Designing a minibinder against a cyanobacterial type I restriction enzyme R protein N-terminal domain-containing protein

Target sequence: MKILTKPRYTFSDYFDLPYSSQEILSELGYQYQSAPLDLPKTPTLGIDALRERLQDDLKYSPLVNEGIRREALIYPIIIHACKQTQTLLNTEYPIQVSDQLSGIVDYYLKGTHTLLIIEAKQADLTRGFTQLATEMIGFSQWANLPQLYGAVTTGNIWIFGILNQTTITEDTQIYTLFDDLTTILEILTGILR

Starting binder: MTPEQRRIMRILQAILRILFRMLDEAFRLEADNGGDNEDRREITRMLKRMARIVKQMMRQAQQ

This is the structural model for those sequences.
Amino acid sequence: MKILTKPRYTFSDYFDLPYSSQEILSELGYQYQSAPLDLPKTPTLGIDALRERLQDDLKYSPLVNEGIRREALIYPIIIHACKQTQTLLNTEYPIQVSDQLSGIVDYYLKGTHTLLIIEAKQADLTRGFTQLATEMIGFSQWANLPQLYGAVTTGNIWIFGILNQTTITEDTQIYTLFDDLTTILEILTGILR
Amino acid sequence: MTPEQRRIMRILQAILRILFRMLDEAFRLEADNGGDNEDRREITRMLKRMARIVKQMMRQAQQ
């Protein structure tokens, strides 16, 4: 059954489709699975200070849209990992790969051996993962890189994924900011190192 | 995927979306205290466990 009927799709168009990740990715030539991942992890410094900053800033940062989540929660975490790994952060990065794979990506980070794509969403991380997966596919083809990582996040909830060859795997583990900040940062640092 | 598997997956995804919304609301209530409220963190942990169960059910439905 053909479900991608338009001549062009941006990455964010996939978020709006009423189909599963498996259905959409299959038409792009990729397989989707949900499975536990053994993600790289590297010890990270300064976590207590970051936690205090996030807690204090939240008192003044009502989480009413994606923008405030990016500024108050997501950016401080990402830039912390960037500083630990000497990684440059790309935000709102435009990429054109094909008629089915183009758009603006929230966060793109080039690690030493791989790429990390992070997509911010207000609430719907199921549809958000579909969009993230299409972005990972786009970067994989653009960089000719068969393995790379991704994350979709509301600032509080973090869900990781990996692209390996033609398979997109969504990690079954779910991380939350104040229970799992150390682990989130160790994963981000581990991927980028 | 069979039509039955597709229907099951759509139901599980709808449940998961509700759980993510509940997690977000629990977090917003935590954030009223700077994100350090033990009772509300326990609610977050319960919802995380439920979401992981639904994700495992989705994995099994694909097999």

All structures and binding outcomes here are computed predictions, not measurements.

Problem. The starting binder is the first reference. Its Arg45 forms a salt bridge with target Asp179, and its Ala51 grazes target Ile174. Is arginine 45 to methionine with alanine 51 to lysine predicted to gain binding?

Solution. No, it is predicted to lose binding, so the reference stays. Lys51 pairs with target Glu170, but Met45 makes no lasting contact and binder Lys48 also loses its bridge to Asp179. Those losses may outweigh the new pairing.

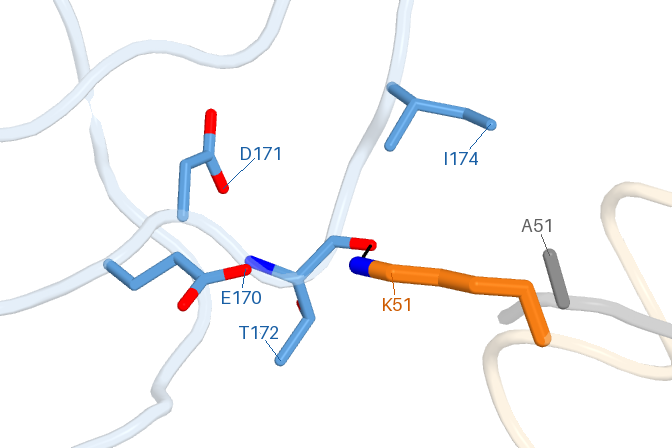
Alanine 51 to lysine near target Glu170, Thr172 and Ile174, with the old side chain gray, the new one orange and target residues blue. The close-ups each come from a single predicted structure, whose polar contacts are dashed; the description keeps to bonds found in a majority of the models.

Problem. Binder Lys55, on the second helix, pairs with target Glu170, hydrogen-bonds to the Asp171 backbone and rests against Thr172 and Ile174. Would predicted binding suffer from lysine 55 to aspartate?

Solution. Yes, severely, and the mutation is dropped. No reliable bound arrangement emerges, probably because a short, negative side chain now faces an acidic strand.

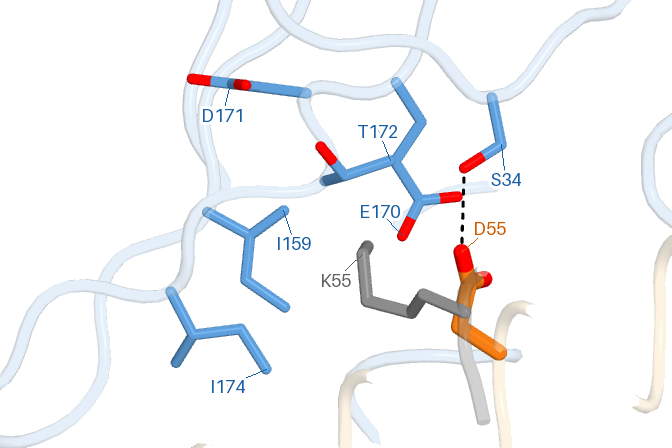
Lysine 55 to aspartate near target Glu170, Asp171 and Ile174.

Problem. Binder Ala31, late in the first helix, touches target Leu58. Good or bad for predicted binding: alanine 31 to isoleucine?

Solution. Good, and this design becomes the reference. Ile31 keeps Leu58 and also reaches target Phe178, so the larger side chain likely fills spare hydrophobic space.

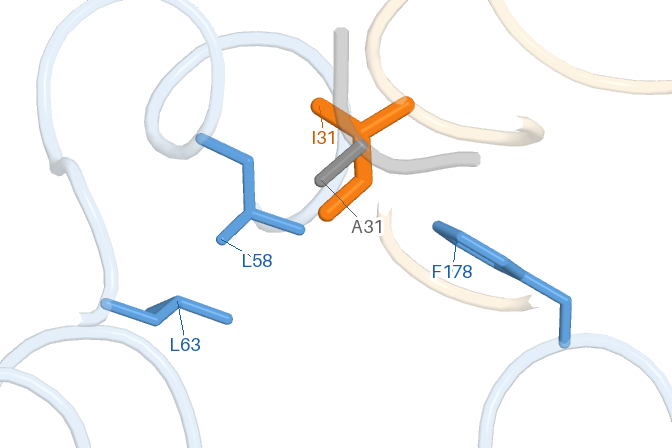
Alanine 31 to isoleucine near target Leu58 and Phe178.

Problem. Binder Leu23 lies against target Ile157, and Ile31 against target Leu58 and Phe178. True or false: leucine 23 to phenylalanine with isoleucine 31 to valine is predicted to bind less tightly than the reference.

Solution. True, so neither is kept. Phe23 adds target Thr176, but the shorter Val31 misses Phe178, and binder Arg45 and Lys48 lose their bridges to target Asp179. Either mutation could be responsible.

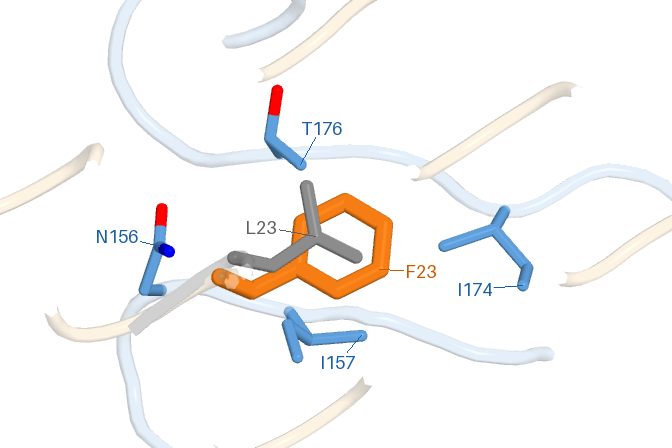
Leucine 23 to phenylalanine near target Ile157 and Thr176.

Problem. Binder Phe20 sits on target Leu125, Ile157 and Ile159, and Gln62 touches target Gln22. With phenylalanine 20 to tyrosine and glutamine 62 to methionine, would predicted binding remain the same?

Solution. No, it would increase, making this the new reference. Tyr20 trades Ile157 for target Thr126, Met62 stays on Gln22, and binder Arg10 regains a salt bridge with target Glu23. Tyrosine may suit the patch's polar rim, though neither mutation is tested alone.

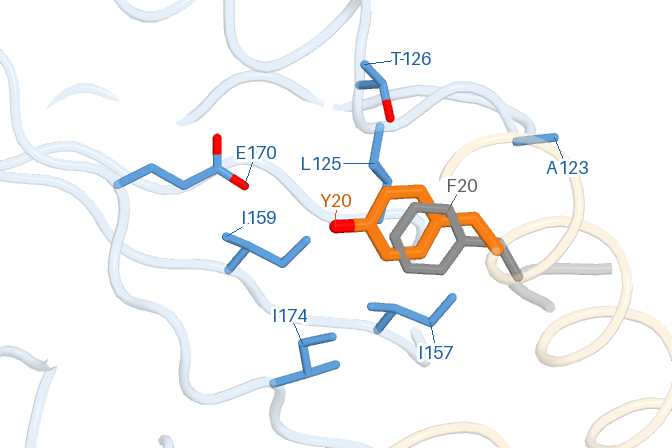
Phenylalanine 20 to tyrosine near target Leu125, Thr126 and Ile159.

Problem. Binder Leu23 touches target Ile157, and Arg45 pairs with target Asp179. Should leucine 23 to phenylalanine with arginine 45 to serine be considered a predicted gain in binding?

Solution. No, it is predicted to lose binding and is discarded. Phe23 spreads onto target Ile174 and Thr176, but Ser45 holds nothing and binder Ile31 leaves target Phe178. The missing charge, the bulky ring or both may be costly.

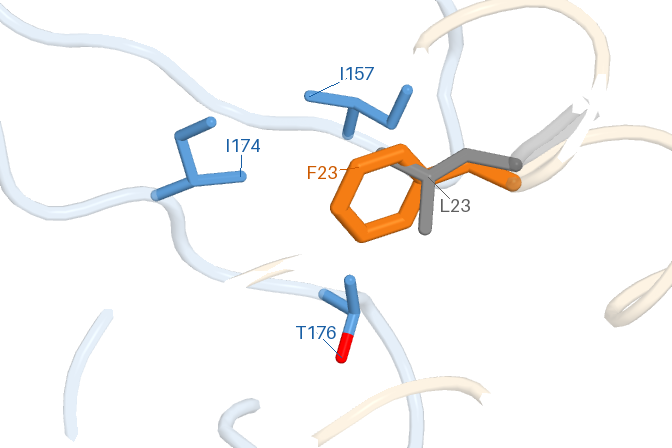
Leucine 23 to phenylalanine near target Ile157, Ile174 and Thr176.

Problem. Binder Tyr20 covers target Leu125, Thr126 and Ile159, while Asp24 pairs with target Arg69. If tyrosine 20 to leucine and aspartate 24 to serine were made, would predicted binding suffer?

Solution. Yes, it would, and the reference stands. Leu20 retains only Ile159, and Ser24 merely brushes target Asn156 and Ile157. Both reduced packing and the lost salt bridge plausibly contribute.

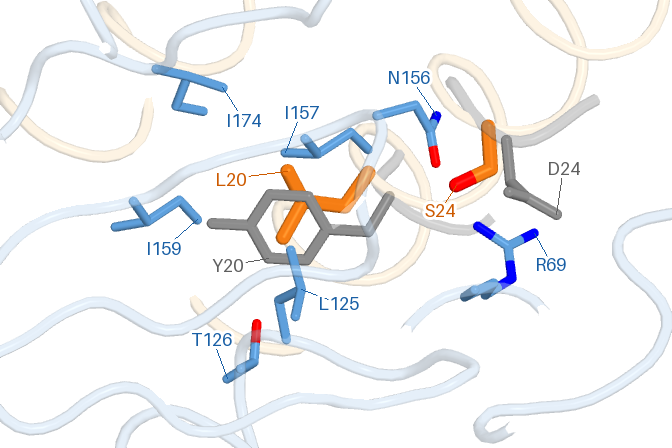
Tyrosine 20 to leucine and aspartate 24 to serine near target Arg69, Leu125 and Ile159.

Problem. Binder Arg10 pairs with target Glu23. Binder Arg28 hydrogen-bonds to the target's Leu63 backbone but lies near the similarly charged Arg69. Good or bad for predicted binding: arginine 10 to lysine with arginine 28 to leucine?

Solution. Neither, so the reference is unchanged. Lys10 makes no stable contact, and Leu28 rests on Leu63. Relief from repulsion may offset the lost polar bonds.

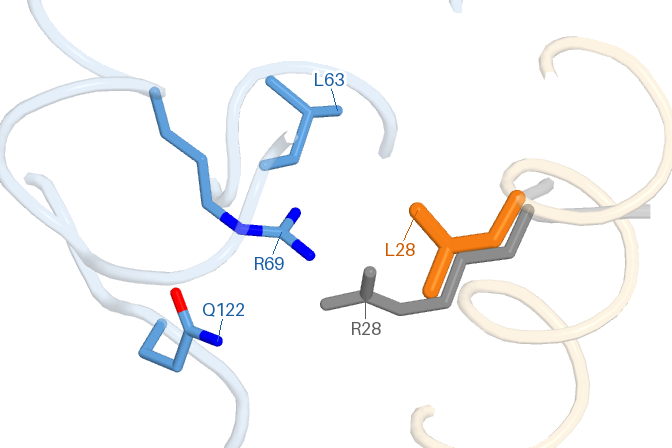
Arginine 28 to leucine near target Leu63 and Arg69.

Problem. Binder Arg10 bridges to target Glu23, and Gln13 touches target Ser20 and Thr126. True or false: arginine 10 to methionine with glutamine 13 to arginine is predicted to bind less tightly.

Solution. False; predicted binding is roughly equal, and neither is adopted. Arg13 keeps the same neighbors, while Met10 loses Glu23. That bridge again seems dispensable.

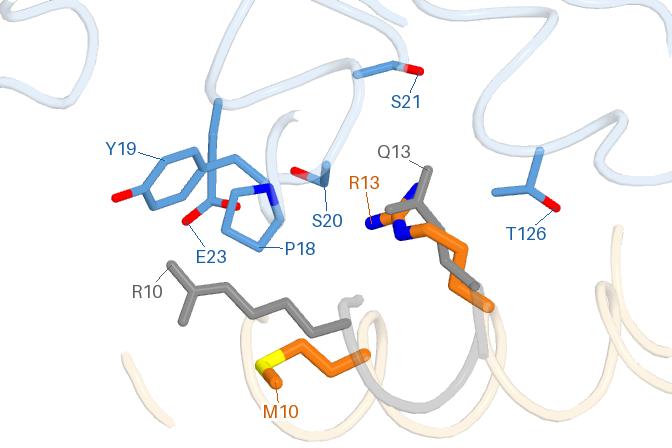
Arginine 10 to methionine and glutamine 13 to arginine near target Ser20, Glu23 and Thr126.

Problem. Binder Gln13 meets target Ser20 and Thr126, while Gly35, in the loop between the helices, has no regular partner. If glutamine 13 to isoleucine and glycine 35 to proline were the only differences, would predicted binding remain the same?

Solution. No, it would increase, and this design becomes the reference. Ile13 keeps the same partners, Pro35 settles against target Gln55 and Phe178, and binder Leu16 reaches Thr126. Added nonpolar packing and a stiffer loop may both help.

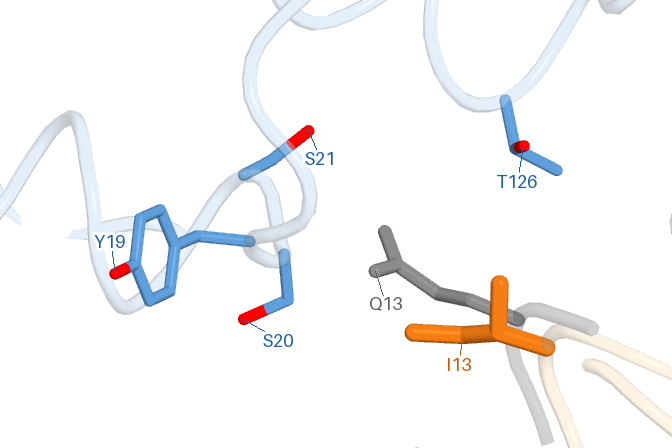
Glutamine 13 to isoleucine near target Ser20 and Thr126.

Problem. Binder Ile13 touches target Ser20 and Thr126, and Lys55 pairs with target Glu170. Is isoleucine 13 to asparagine with lysine 55 to arginine a predicted gain-of-binding variant?

Solution. No, it is predicted to lose heavily and is set aside. Arg55 keeps the salt bridge, but Asn13 loses Ser20, and binder Leu16, Arg17 and Tyr20 all leave Thr126. Looser packing there may explain part of the drop.

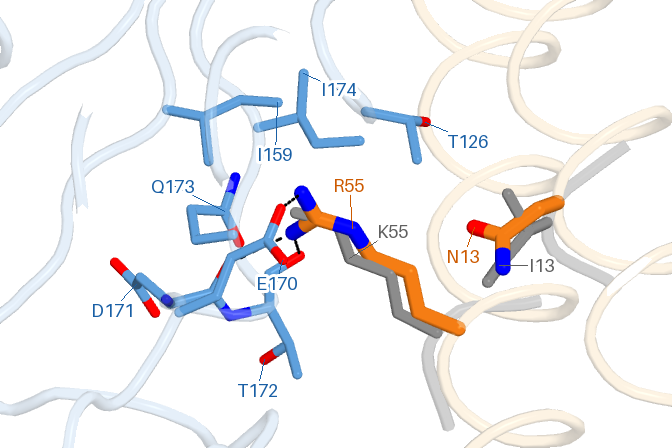
Isoleucine 13 to asparagine and lysine 55 to arginine near target Thr126, Glu170 and Ile174.

Problem. Binder Glu30 leans on target Phe178, and Lys55 lies along target Glu170 to Ile174. Would predicted binding suffer from glutamate 30 to glutamine with lysine 55 to arginine?

Solution. Yes, so the reference holds. Gln30 keeps Phe178, though binder Ile31 and Arg41 lose it. Arg55 retains Glu170 and gains target Ser34 but leaves Ile174. Both Arg55 designs fall behind, hinting that positive charge alone is insufficient, although each carries another mutation.

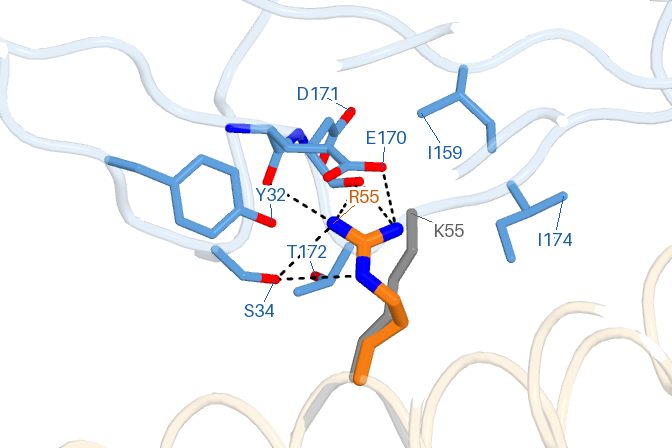
Lysine 55 to arginine near target Ser34, Glu170 and Thr172.

Problem. Binder Arg17 pairs with target Asp124 and touches Thr126, close to the positive Arg127. Binder Ile53 has no consistent target contact. Good or bad for predicted binding: arginine 17 to valine with isoleucine 53 to glutamate?

Solution. Bad, and both are dropped. Val17 scarcely reaches Asp124 or Thr126, and Glu53 finds no partner. The lost bridge is a likely cause, though glutamate might also unsettle the binder's fold.

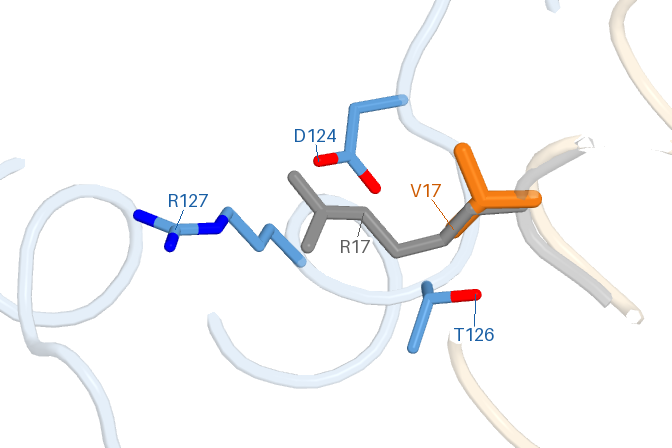
Arginine 17 to valine near target Asp124, Thr126 and Arg127.

Problem. Binder Asp24 forms a salt bridge with target Arg69. True or false: the aspartate 24 to tryptophan variant is predicted to bind less tightly than the reference.

Solution. True, so aspartate stays. Trp24 touches target Leu63, Arg69, Thr154 and Asn156, but the bridge disappears, and binder Glu30 and Ile31 leave target Phe178. Broader contact apparently cannot replace the charge pairing.

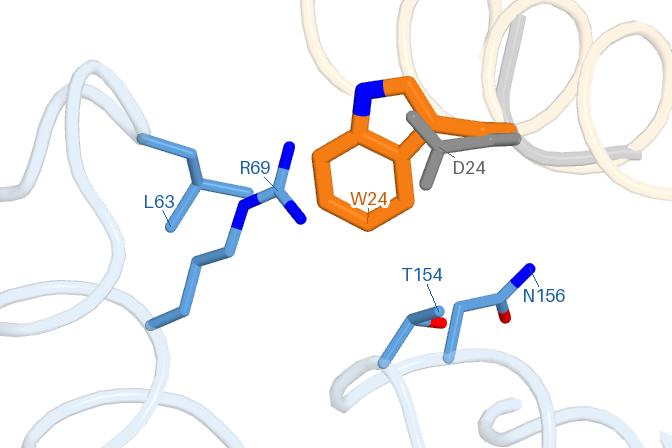
Aspartate 24 to tryptophan near target Leu63, Arg69, Thr154 and Asn156.

Problem. Binder Leu23 touches target Ile157, and Asp24 pairs with target Arg69. With leucine 23 to isoleucine and aspartate 24 to tryptophan, would predicted binding remain the same?

Solution. No, it would decrease, leaving the reference in place. Ile23 keeps Ile157 and Trp24 behaves as before, so the tryptophan probably accounts for the loss.

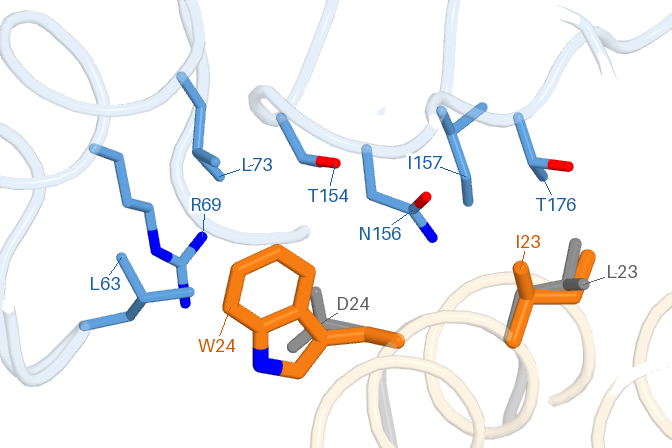
Leucine 23 to isoleucine and aspartate 24 to tryptophan near target Arg69 and Ile157.

Problem. Binder Arg17 pairs with target Asp124, and Phe27 nestles among target Leu63, Leu73, Asn156, Leu177 and Phe178. Should arginine 17 to glutamine with phenylalanine 27 to leucine count as a predicted gain in binding?

Solution. No, the predicted loss is large, and neither is kept. Gln17 hydrogen-bonds to Asp124 in place of the bridge, while Leu27 retains only Asn156 and Phe178. An underfilled hydrophobic pocket likely matters, though the mutations' effects cannot be separated.

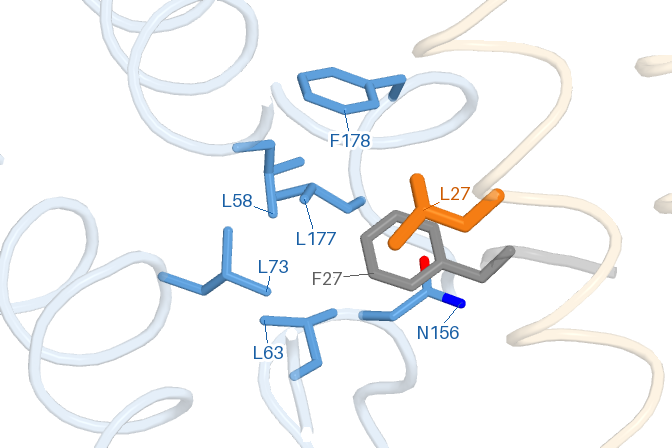
Phenylalanine 27 to leucine near target Leu63, Leu73, Leu177 and Phe178.

Problem. Binder Glu30 touches target Phe178, and Arg59 lies on target Ser34 and Ala35. Would predicted binding suffer from glutamate 30 to aspartate with arginine 59 to isoleucine?

Solution. No, it would hold steady, and the reference stays. Asp30 keeps Phe178 and Ile59 keeps Ser34, suggesting that these positions are fairly tolerant. Binder Arg45 loses its bridge to target Asp179 without evident cost.

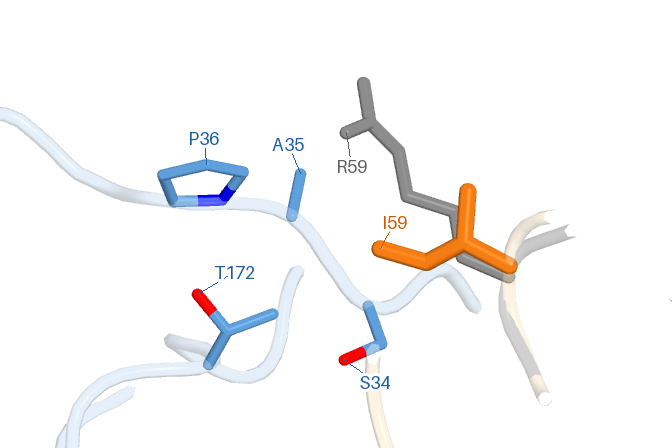
Arginine 59 to isoleucine near target Ser34 and Ala35.

The best design carries Ile13, Tyr20, Ile31, Pro35 and Met62, and is predicted to bind far better than the starting binder.

Final binder: MTPEQRRIMRILIAILRILYRMLDEAFRLEIDNGPDNEDRREITRMLKRMARIVKQMMRQAMQ

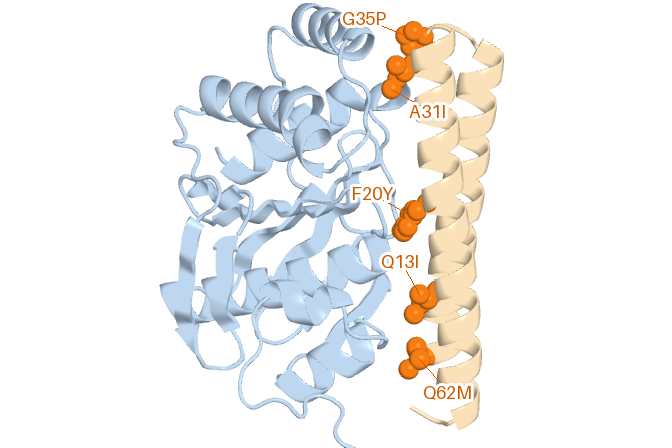
The final complex, with the target pale blue, the binder pale orange and side chains that differ from the start as orange spheres.

For this target, the predictions favor a hydrophobic center on the binder's first helix: aromatic rings at position 20, over target Leu125 and Ile159, and at position 27, among target Leu63, Leu73 and Leu177, with isoleucine at 31 reaching target Leu58 and Phe178. Binder Ile13 and Pro35, favored as a pair, pack at either end.

Around that center, the predictions favor complementary charges: binder Lys55 facing target Glu170, Asp24 facing Arg69 and, less certainly, Arg17 facing Asp124 and Arg45 and Lys48 facing Asp179. Binder positions 10, 28 and 59 appear more forgiving. The predictions argue most clearly against aspartate at 55 and tryptophan at 24. From paired mutations only, they also discourage leucine at 20 or 27, phenylalanine at 23, asparagine at 13 and arginine at 55.